# Redesigning a minibinder for a toxin-antitoxin system protein

The target is a toxin-antitoxin system antitoxin component family protein from Ectothiorhodospiraceae.

Target sequence: MKMESQSELGAELAYYLGDLESRELVALQWGDWAALHRLTEQGVAARHAARMRSRVSASVFDRCVMPRTTLQSKAPSARLSTLQSERAVRVAHIYALATRAFGDRDRGSAWLQRANAALDGNAPSDLLTNEAGARCIEQLLGRLEHGVAA

Starting binder sequence: DSEGRKIDIDEYLEALFEFLGIEDPDVRKEIARELMRQGKKFGAGLVEEDADGERVFKFPSEEDMVRFLREFIKAVKKIVEKHEEEEEEQ

Predicted starting complex, target first:
Amino acid sequence: MKMESQSELGAELAYYLGDLESRELVALQWGDWAALHRLTEQGVAARHAARMRSRVSASVFDRCVMPRTTLQSKAPSARLSTLQSERAVRVAHIYALATRAFGDRDRGSAWLQRANAALDGNAPSDLLTNEAGARCIEQLLGRLEHGVAA
Amino acid sequence: DSEGRKIDIDEYLEALFEFLGIEDPDVRKEIARELMRQGKKFGAGLVEEDADGERVFKFPSEEDMVRFLREFIKAVKKIVEKHEEEEEEQ
């Protein structure tokens, strides 16, 4: 089943990641993930990371992306390291997928932070500390979207 | 914040046309008209930024810009599909 999903995902990623150049914005709107790779190489700006922190929740950001004190030490225009940027992009991606799966940003966020029996009682956001965990959550969200359609 | 509410129209359209490989001027005009229609729908102000004549949409909020981006892309897909069908019939 084909989902009407890539333009919605790109718009939601823009919400979490901040101002994107036109080429990167268009690429994301059509699901070209090379745009996210390029963003991690440029580095996410600290001001955009701070905005993201308020949007995904402080707790999730601090565990999965970088400590609050590390972020606070950066000038707003400073770029996060490649690793910190990859973590930020990973979290933004999963939150965008959850918004798409539930059709609602608040419901997607709540689901990510709620204990889940399929994850042995862990919240999905607890797994966002590495790529394997993110992939697990991505798969679970995919099942929710396709299971509803089936 | 307020800086994340602007879209440079010419840069965005050029990026879009390049990404999709759209060279037909009639298709480009149709897409540009749709961009203008959707921008107005979501409250964008049109601002001419400099002597180069660059046109910029400025949205009332980031949320309005996000909604615009979602709906505009849906419209672009329909325009592209329509012209692909017409080409196949030729």

All structures and binding outcomes here are computed predictions, and none comes from an assay.

## Trial 1: E63D and M65R

Both changes lie in the binder's third helix, where Glu63 forms a salt bridge with target Arg105 and Met65 makes no steady contact.

Predicted affinity improves over the starting design, and both changes are carried forward. Asp63 keeps the bridge, while Arg65 grazes target Asp19 and Leu25. Positive charge near Asp19 may help, though neither change is tested alone.

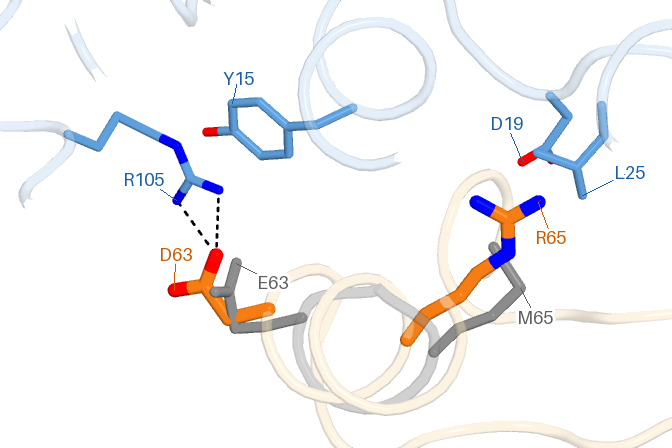
E63D and M65R beside target Asp19, Leu25 and Arg105, with old side chains gray, new ones orange and target residues blue. Only one of the repeated predictions is pictured each time, with dashes for its possible hydrogen bonds; the text counts only contacts that most of the models share.

## Trial 2: F19K and V66T

Phe19, in the binder's first helix, rests on target Val26, Ala27, Trp30 and Asp32. Binder Val66, in the third, touches target Ala11.

Together these changes leave predicted affinity about the same, and are set aside. Thr66 still meets Ala11. Lys19 keeps Val26 and bridges to Asp32, perhaps offsetting the lost aromatic packing.

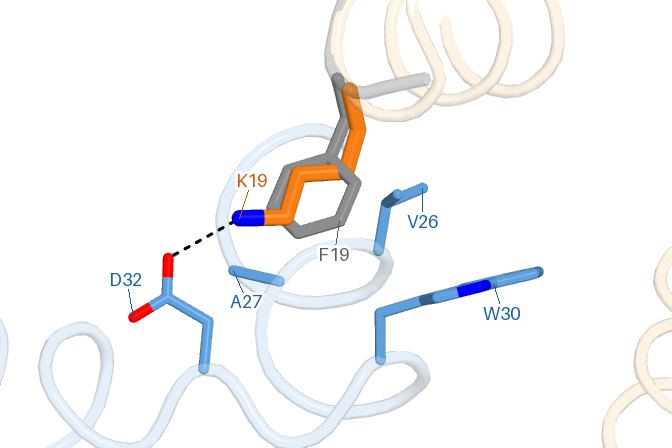
F19K with target Val26, Ala27, Trp30 and Asp32.

## Trial 3: S2E and V66T

Ser2, in the binder's opening loop, has no steady contact, while Val66 sits against target Ala11.

Following these changes, the binder is expected to bind more tightly, and becomes the best design so far. Glu2 makes no steady contact either, but Thr66 hydrogen-bonds to target Arg105. That bond could contribute, although the same threonine did not form it in trial 2.

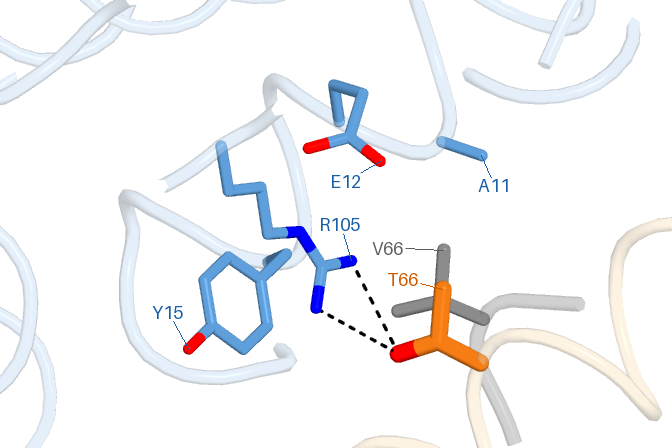
V66T with target Ala11, Glu12, Tyr15 and Arg105.

## Trial 4: A15N and I73R

Ala15, in the binder's first helix, lies against target Ser22 and Arg23. Ile73, in the third, covers target Gln29 and Trp30.

This binder is predicted to underperform the best design so far by a wide margin. Asn15 hydrogen-bonds to Ser22, and Arg73 to target Ser7 and the Gln29 backbone, but binder Glu18 loses its bridge to Arg23. The new bonds probably cannot repay putting larger, polar groups into snug sites.

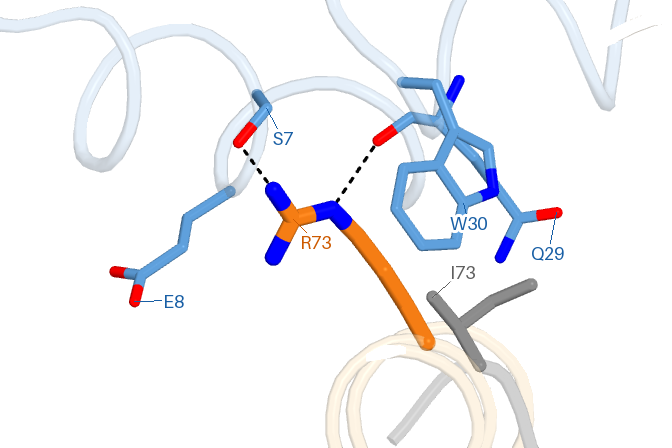
I73R with target Ser7, Glu8, Gln29 and Trp30.

## Trial 5: K77E and E84R

In the binder's third helix, Lys77 leans on target Trp30, and Glu84 has no steady partner.

Computed affinity falls, so both changes are dropped. Glu77 leaves Trp30 for target Met3 and the Glu4 backbone, while Arg84 stays unengaged. An acid may be unwelcome near the target's Glu4 and Glu8.

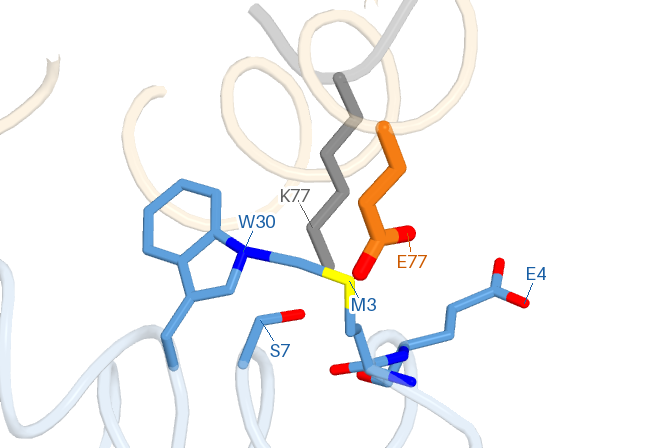
K77E with target Met3, Glu4, Ser7 and Trp30.

## Trial 6: Y12F and E62Q

Tyr12, in the binder's first helix, contacts target Leu25 and Val26 and hydrogen-bonds to Gln29. Binder Glu62, in the third, bridges to target Arg55.

The pair barely alters predicted affinity and is not kept. Phe12 loses the hydrogen bond but preserves the packing, suggesting the ring matters more than the hydroxyl. Gln62 hydrogen-bonds to Arg55 and the backbone of target Tyr15, possibly compensating for its lost charge.

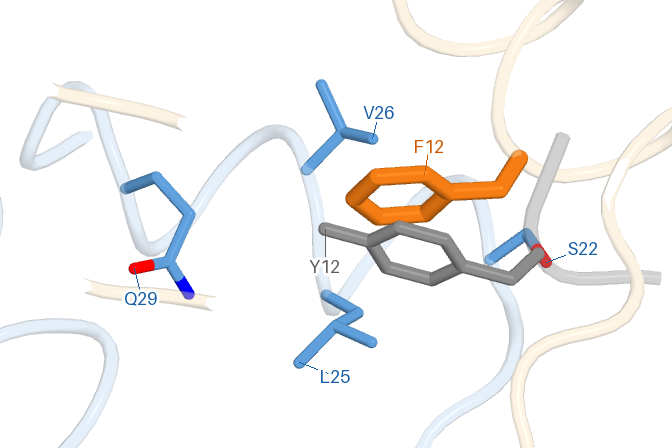
Y12F with target Ser22, Leu25, Val26 and Gln29.

## Trial 7: A15V and L16I

In the binder's first helix, Ala15 touches target Ser22 and Arg23, and Leu16 touches Val26 and Trp30.

With these changes, the binder is expected to bind far less tightly. No reliable bound arrangement emerges, so there are no new contacts to interpret. Crowding at position 15 is plausible, since enlarging it also accompanied the drop in trial 4.

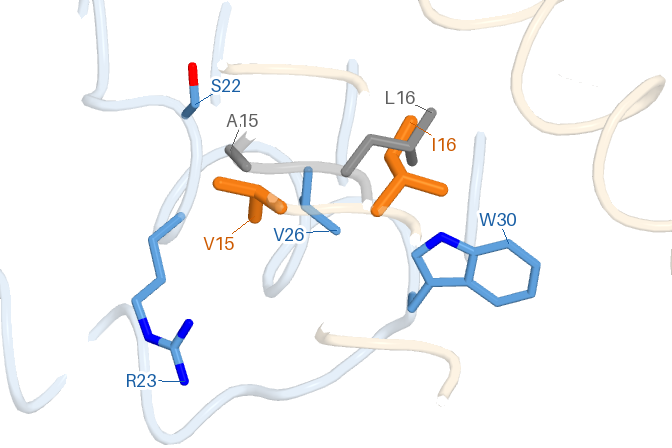
A15V and L16I with target Ser22, Arg23, Val26 and Trp30.

## Trial 8: D1Y and R65S

Asp1, at the binder's tip, touches target Arg51 and lies near the like-charged Asp19. Binder Arg65 by now forms a salt bridge with that aspartate.

The variant is predicted to bind more weakly than the best design so far. Neither new residue holds a steady contact. Losing the Arg65 bridge may be the cost, even though binder Arg5 takes over pairing with Asp19.

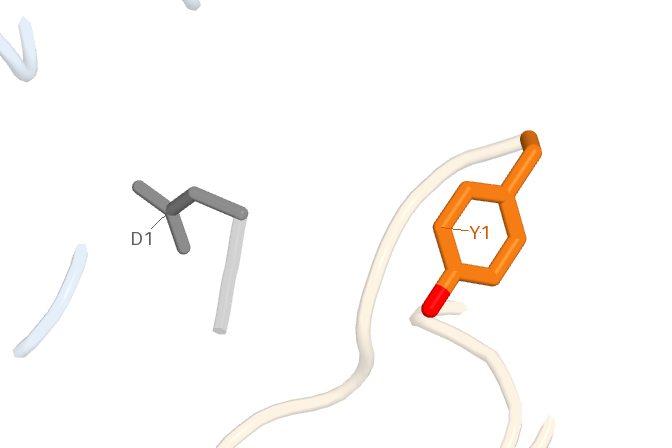
D1Y, with the old binder laid onto the new pose and no target residue close enough to draw.

## Trial 9: Y12N and L16D

Binder Tyr12 and Leu16, a helical turn apart, together cover target Leu25, Val26 and Trp30, with Tyr12 also bonding to Gln29.

Predicted affinity drops sharply, and the binder finds no convincing placement. Small polar and charged side chains probably cannot cover this hydrophobic patch.

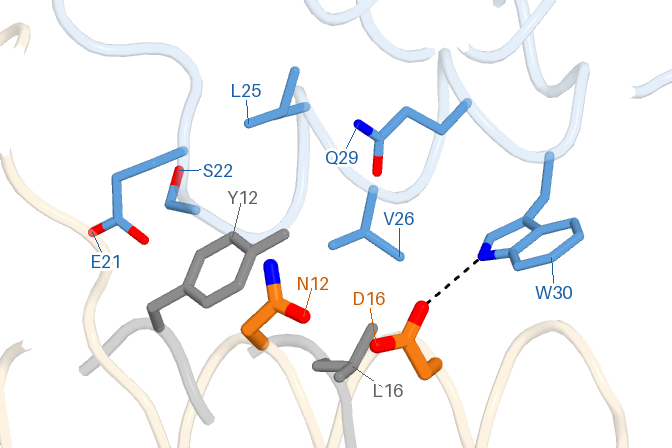
Y12N and L16D with target Leu25, Val26, Gln29 and Trp30.

## Trial 10: L16V and I73P

Binder Leu16 contacts target Val26 and Trp30, while Ile73 meets Gln29 and Trp30 from the third helix.

These changes raise predicted affinity and are carried forward. Val16 and Pro73 retain those contacts, and Pro73 adds target Ser7. Binder Glu62 gains a bridge to target Arg51, while Thr66 loses its bond to Arg105. Smaller nonpolar residues may let the helices settle closer, although proline usually strains a helix and neither change can be credited alone.

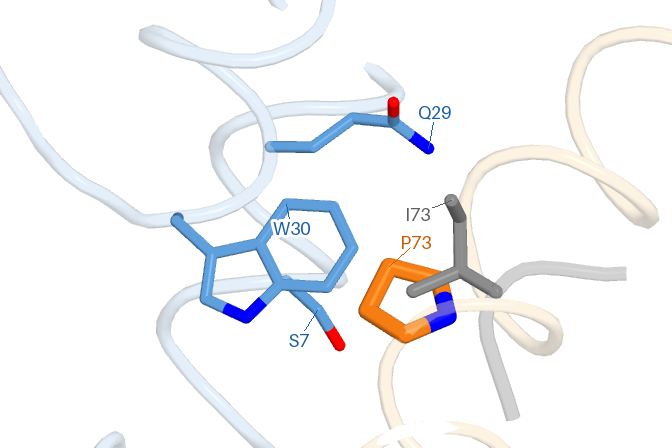
I73P with target Ser7, Gln29 and Trp30.

## Trial 11: F19M and E84R

Binder Phe19 spans target Val26, Ala27, Trp30 and Asp32, whereas Glu84 has no lasting contact.

The binder is expected to bind about as tightly as the best design so far, which stays in place. Met19 keeps all but Asp32, so a flexible hydrophobic chain seems able to replace the ring. Arg84 again finds no partner.

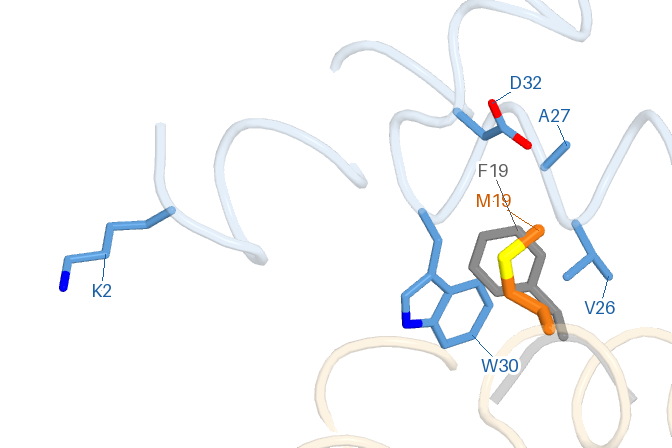
F19M with target Val26, Ala27, Trp30 and Asp32.

## Trial 12: D8E and F19M

Asp8, in the binder's first strand, has no steady contact, and Phe19 occupies its site by target Trp30.

This variant matches the best design so far in predicted binding and is set aside. Glu8 only brushes target Ser22, apparently too lightly to matter, and Met19 packs as in trial 11.

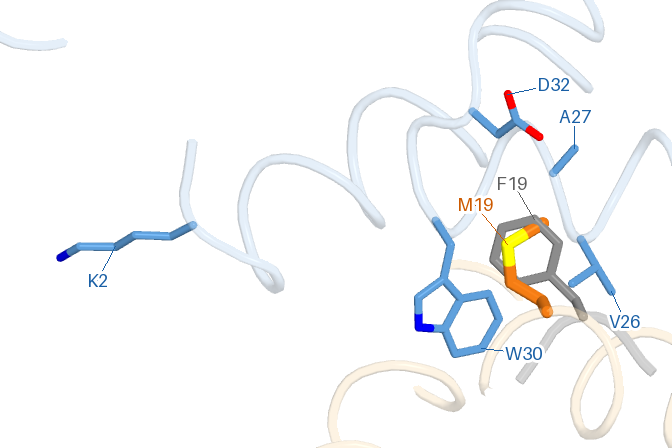
F19M, here made alongside D8E, with target Val26, Ala27, Trp30 and Asp32.

## Trial 13: E18G and F19Y

Binder Glu18 forms a salt bridge with target Arg23, next to the patch under Phe19.

Computed affinity is roughly retained, and neither change is adopted. Tyr19 reproduces the phenylalanine's contacts, while Gly18 gives up the bridge and binder Val16 slips off target Trp30. The bridge therefore looks dispensable, at least alongside tyrosine.

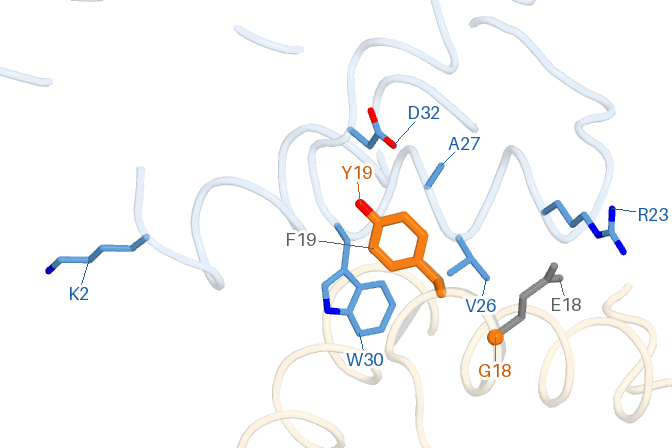
E18G and F19Y with target Arg23, Val26, Ala27, Trp30 and Asp32.

## Trial 14: K78E and E84R

Lys78 and Glu84 lie late in the binder's third helix, neither steadily touching the target.

Reversing both charges has little effect on predicted affinity, and the pair is not kept. The new residues also stay clear of the target, which likely explains the result.

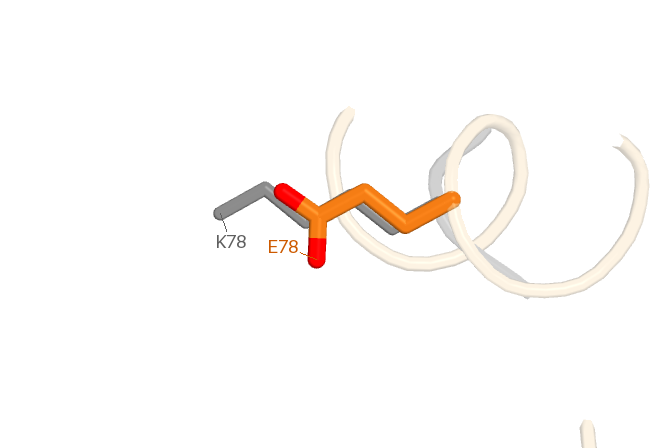
K78E, with no target residue close enough to draw.

## Trial 15: E62Y and T66W

Binder Glu62 rests on target Tyr15 and bridges to Arg51 and Arg55. Thr66 touches target Ala11.

Following these changes, the binder is expected to bind less tightly. Tyr62 merely skims target Arg105, while Trp66 reaches Glu8 and hydrogen-bonds to Glu12. Both Glu62 bridges vanish, as does the one from binder Asp63 to Arg105, suggesting that bulky rings disturb this charged region.

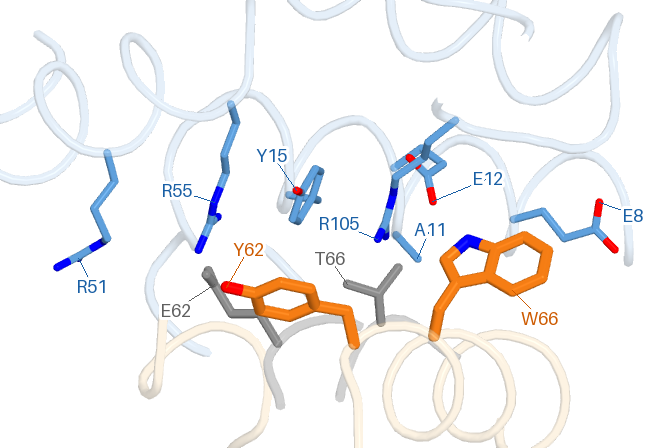
E62Y and T66W with target Glu8, Ala11, Glu12, Tyr15, Arg51, Arg55 and Arg105.

## Trial 16: E3R and K77Q

Glu3, in the binder's opening loop, presses against the like-charged target Asp19. Binder Lys77 no longer has a steady contact.

Predicted binding is about level with the best design so far, so neither change is retained. Arg3 bridges to Asp19, and Gln77 grazes target Met3. The contacts do not explain why replacing repulsion with attraction brings no gain.

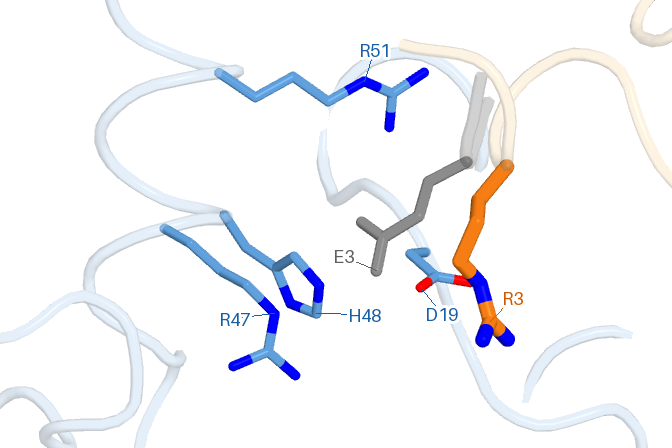
E3R with target Asp19, Arg47, His48 and Arg51.

## What this target wants from a binder

The best design overall comes from trial 10 and carries S2E, L16V, E63D, M65R, V66T and I73P. It is predicted to bind far better than the starting design, with a confidently modelled interface.

Final binder sequence: DEEGRKIDIDEYLEAVFEFLGIEDPDVRKEIARELMRQGKKFGAGLVEEDADGERVFKFPSEDDRTRFLREFPKAVKKIVEKHEEEEEEQ

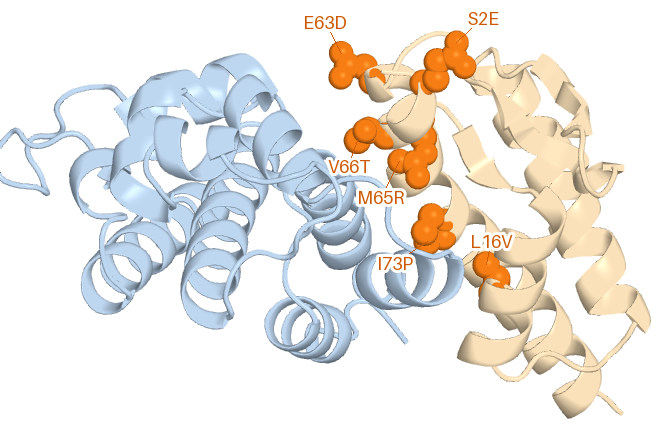
The final complex, with the target pale blue, the binder pale orange and side chains that differ from the start as orange spheres.

The predictions favor hydrophobic cover for target Leu25, Val26 and Trp30. In the binder, that means an aromatic ring at 12, a small alanine at 15 and compact nonpolar residues at 16 and 73, with Leu20, Leu69 and Val76 completing the patch. Position 19 is more forgiving, accepting phenylalanine, tyrosine or methionine.

Around this core, they favor an acid or a hydrogen-bonding amide at binder position 62, facing target Arg55, and an acid at 63, facing Arg105. The best design also has arginine at 65, a small threonine at 66 and Lys74 paired with target Glu8.

Judging from paired changes, the predictions disfavor enlarging binder position 15, placing small polar or charged residues at 12 and 16, arginine at 73, an acid at 77, and bulky rings at 62 and 66. Added hydrogen bonds or salt bridges do not by themselves ensure better predicted binding.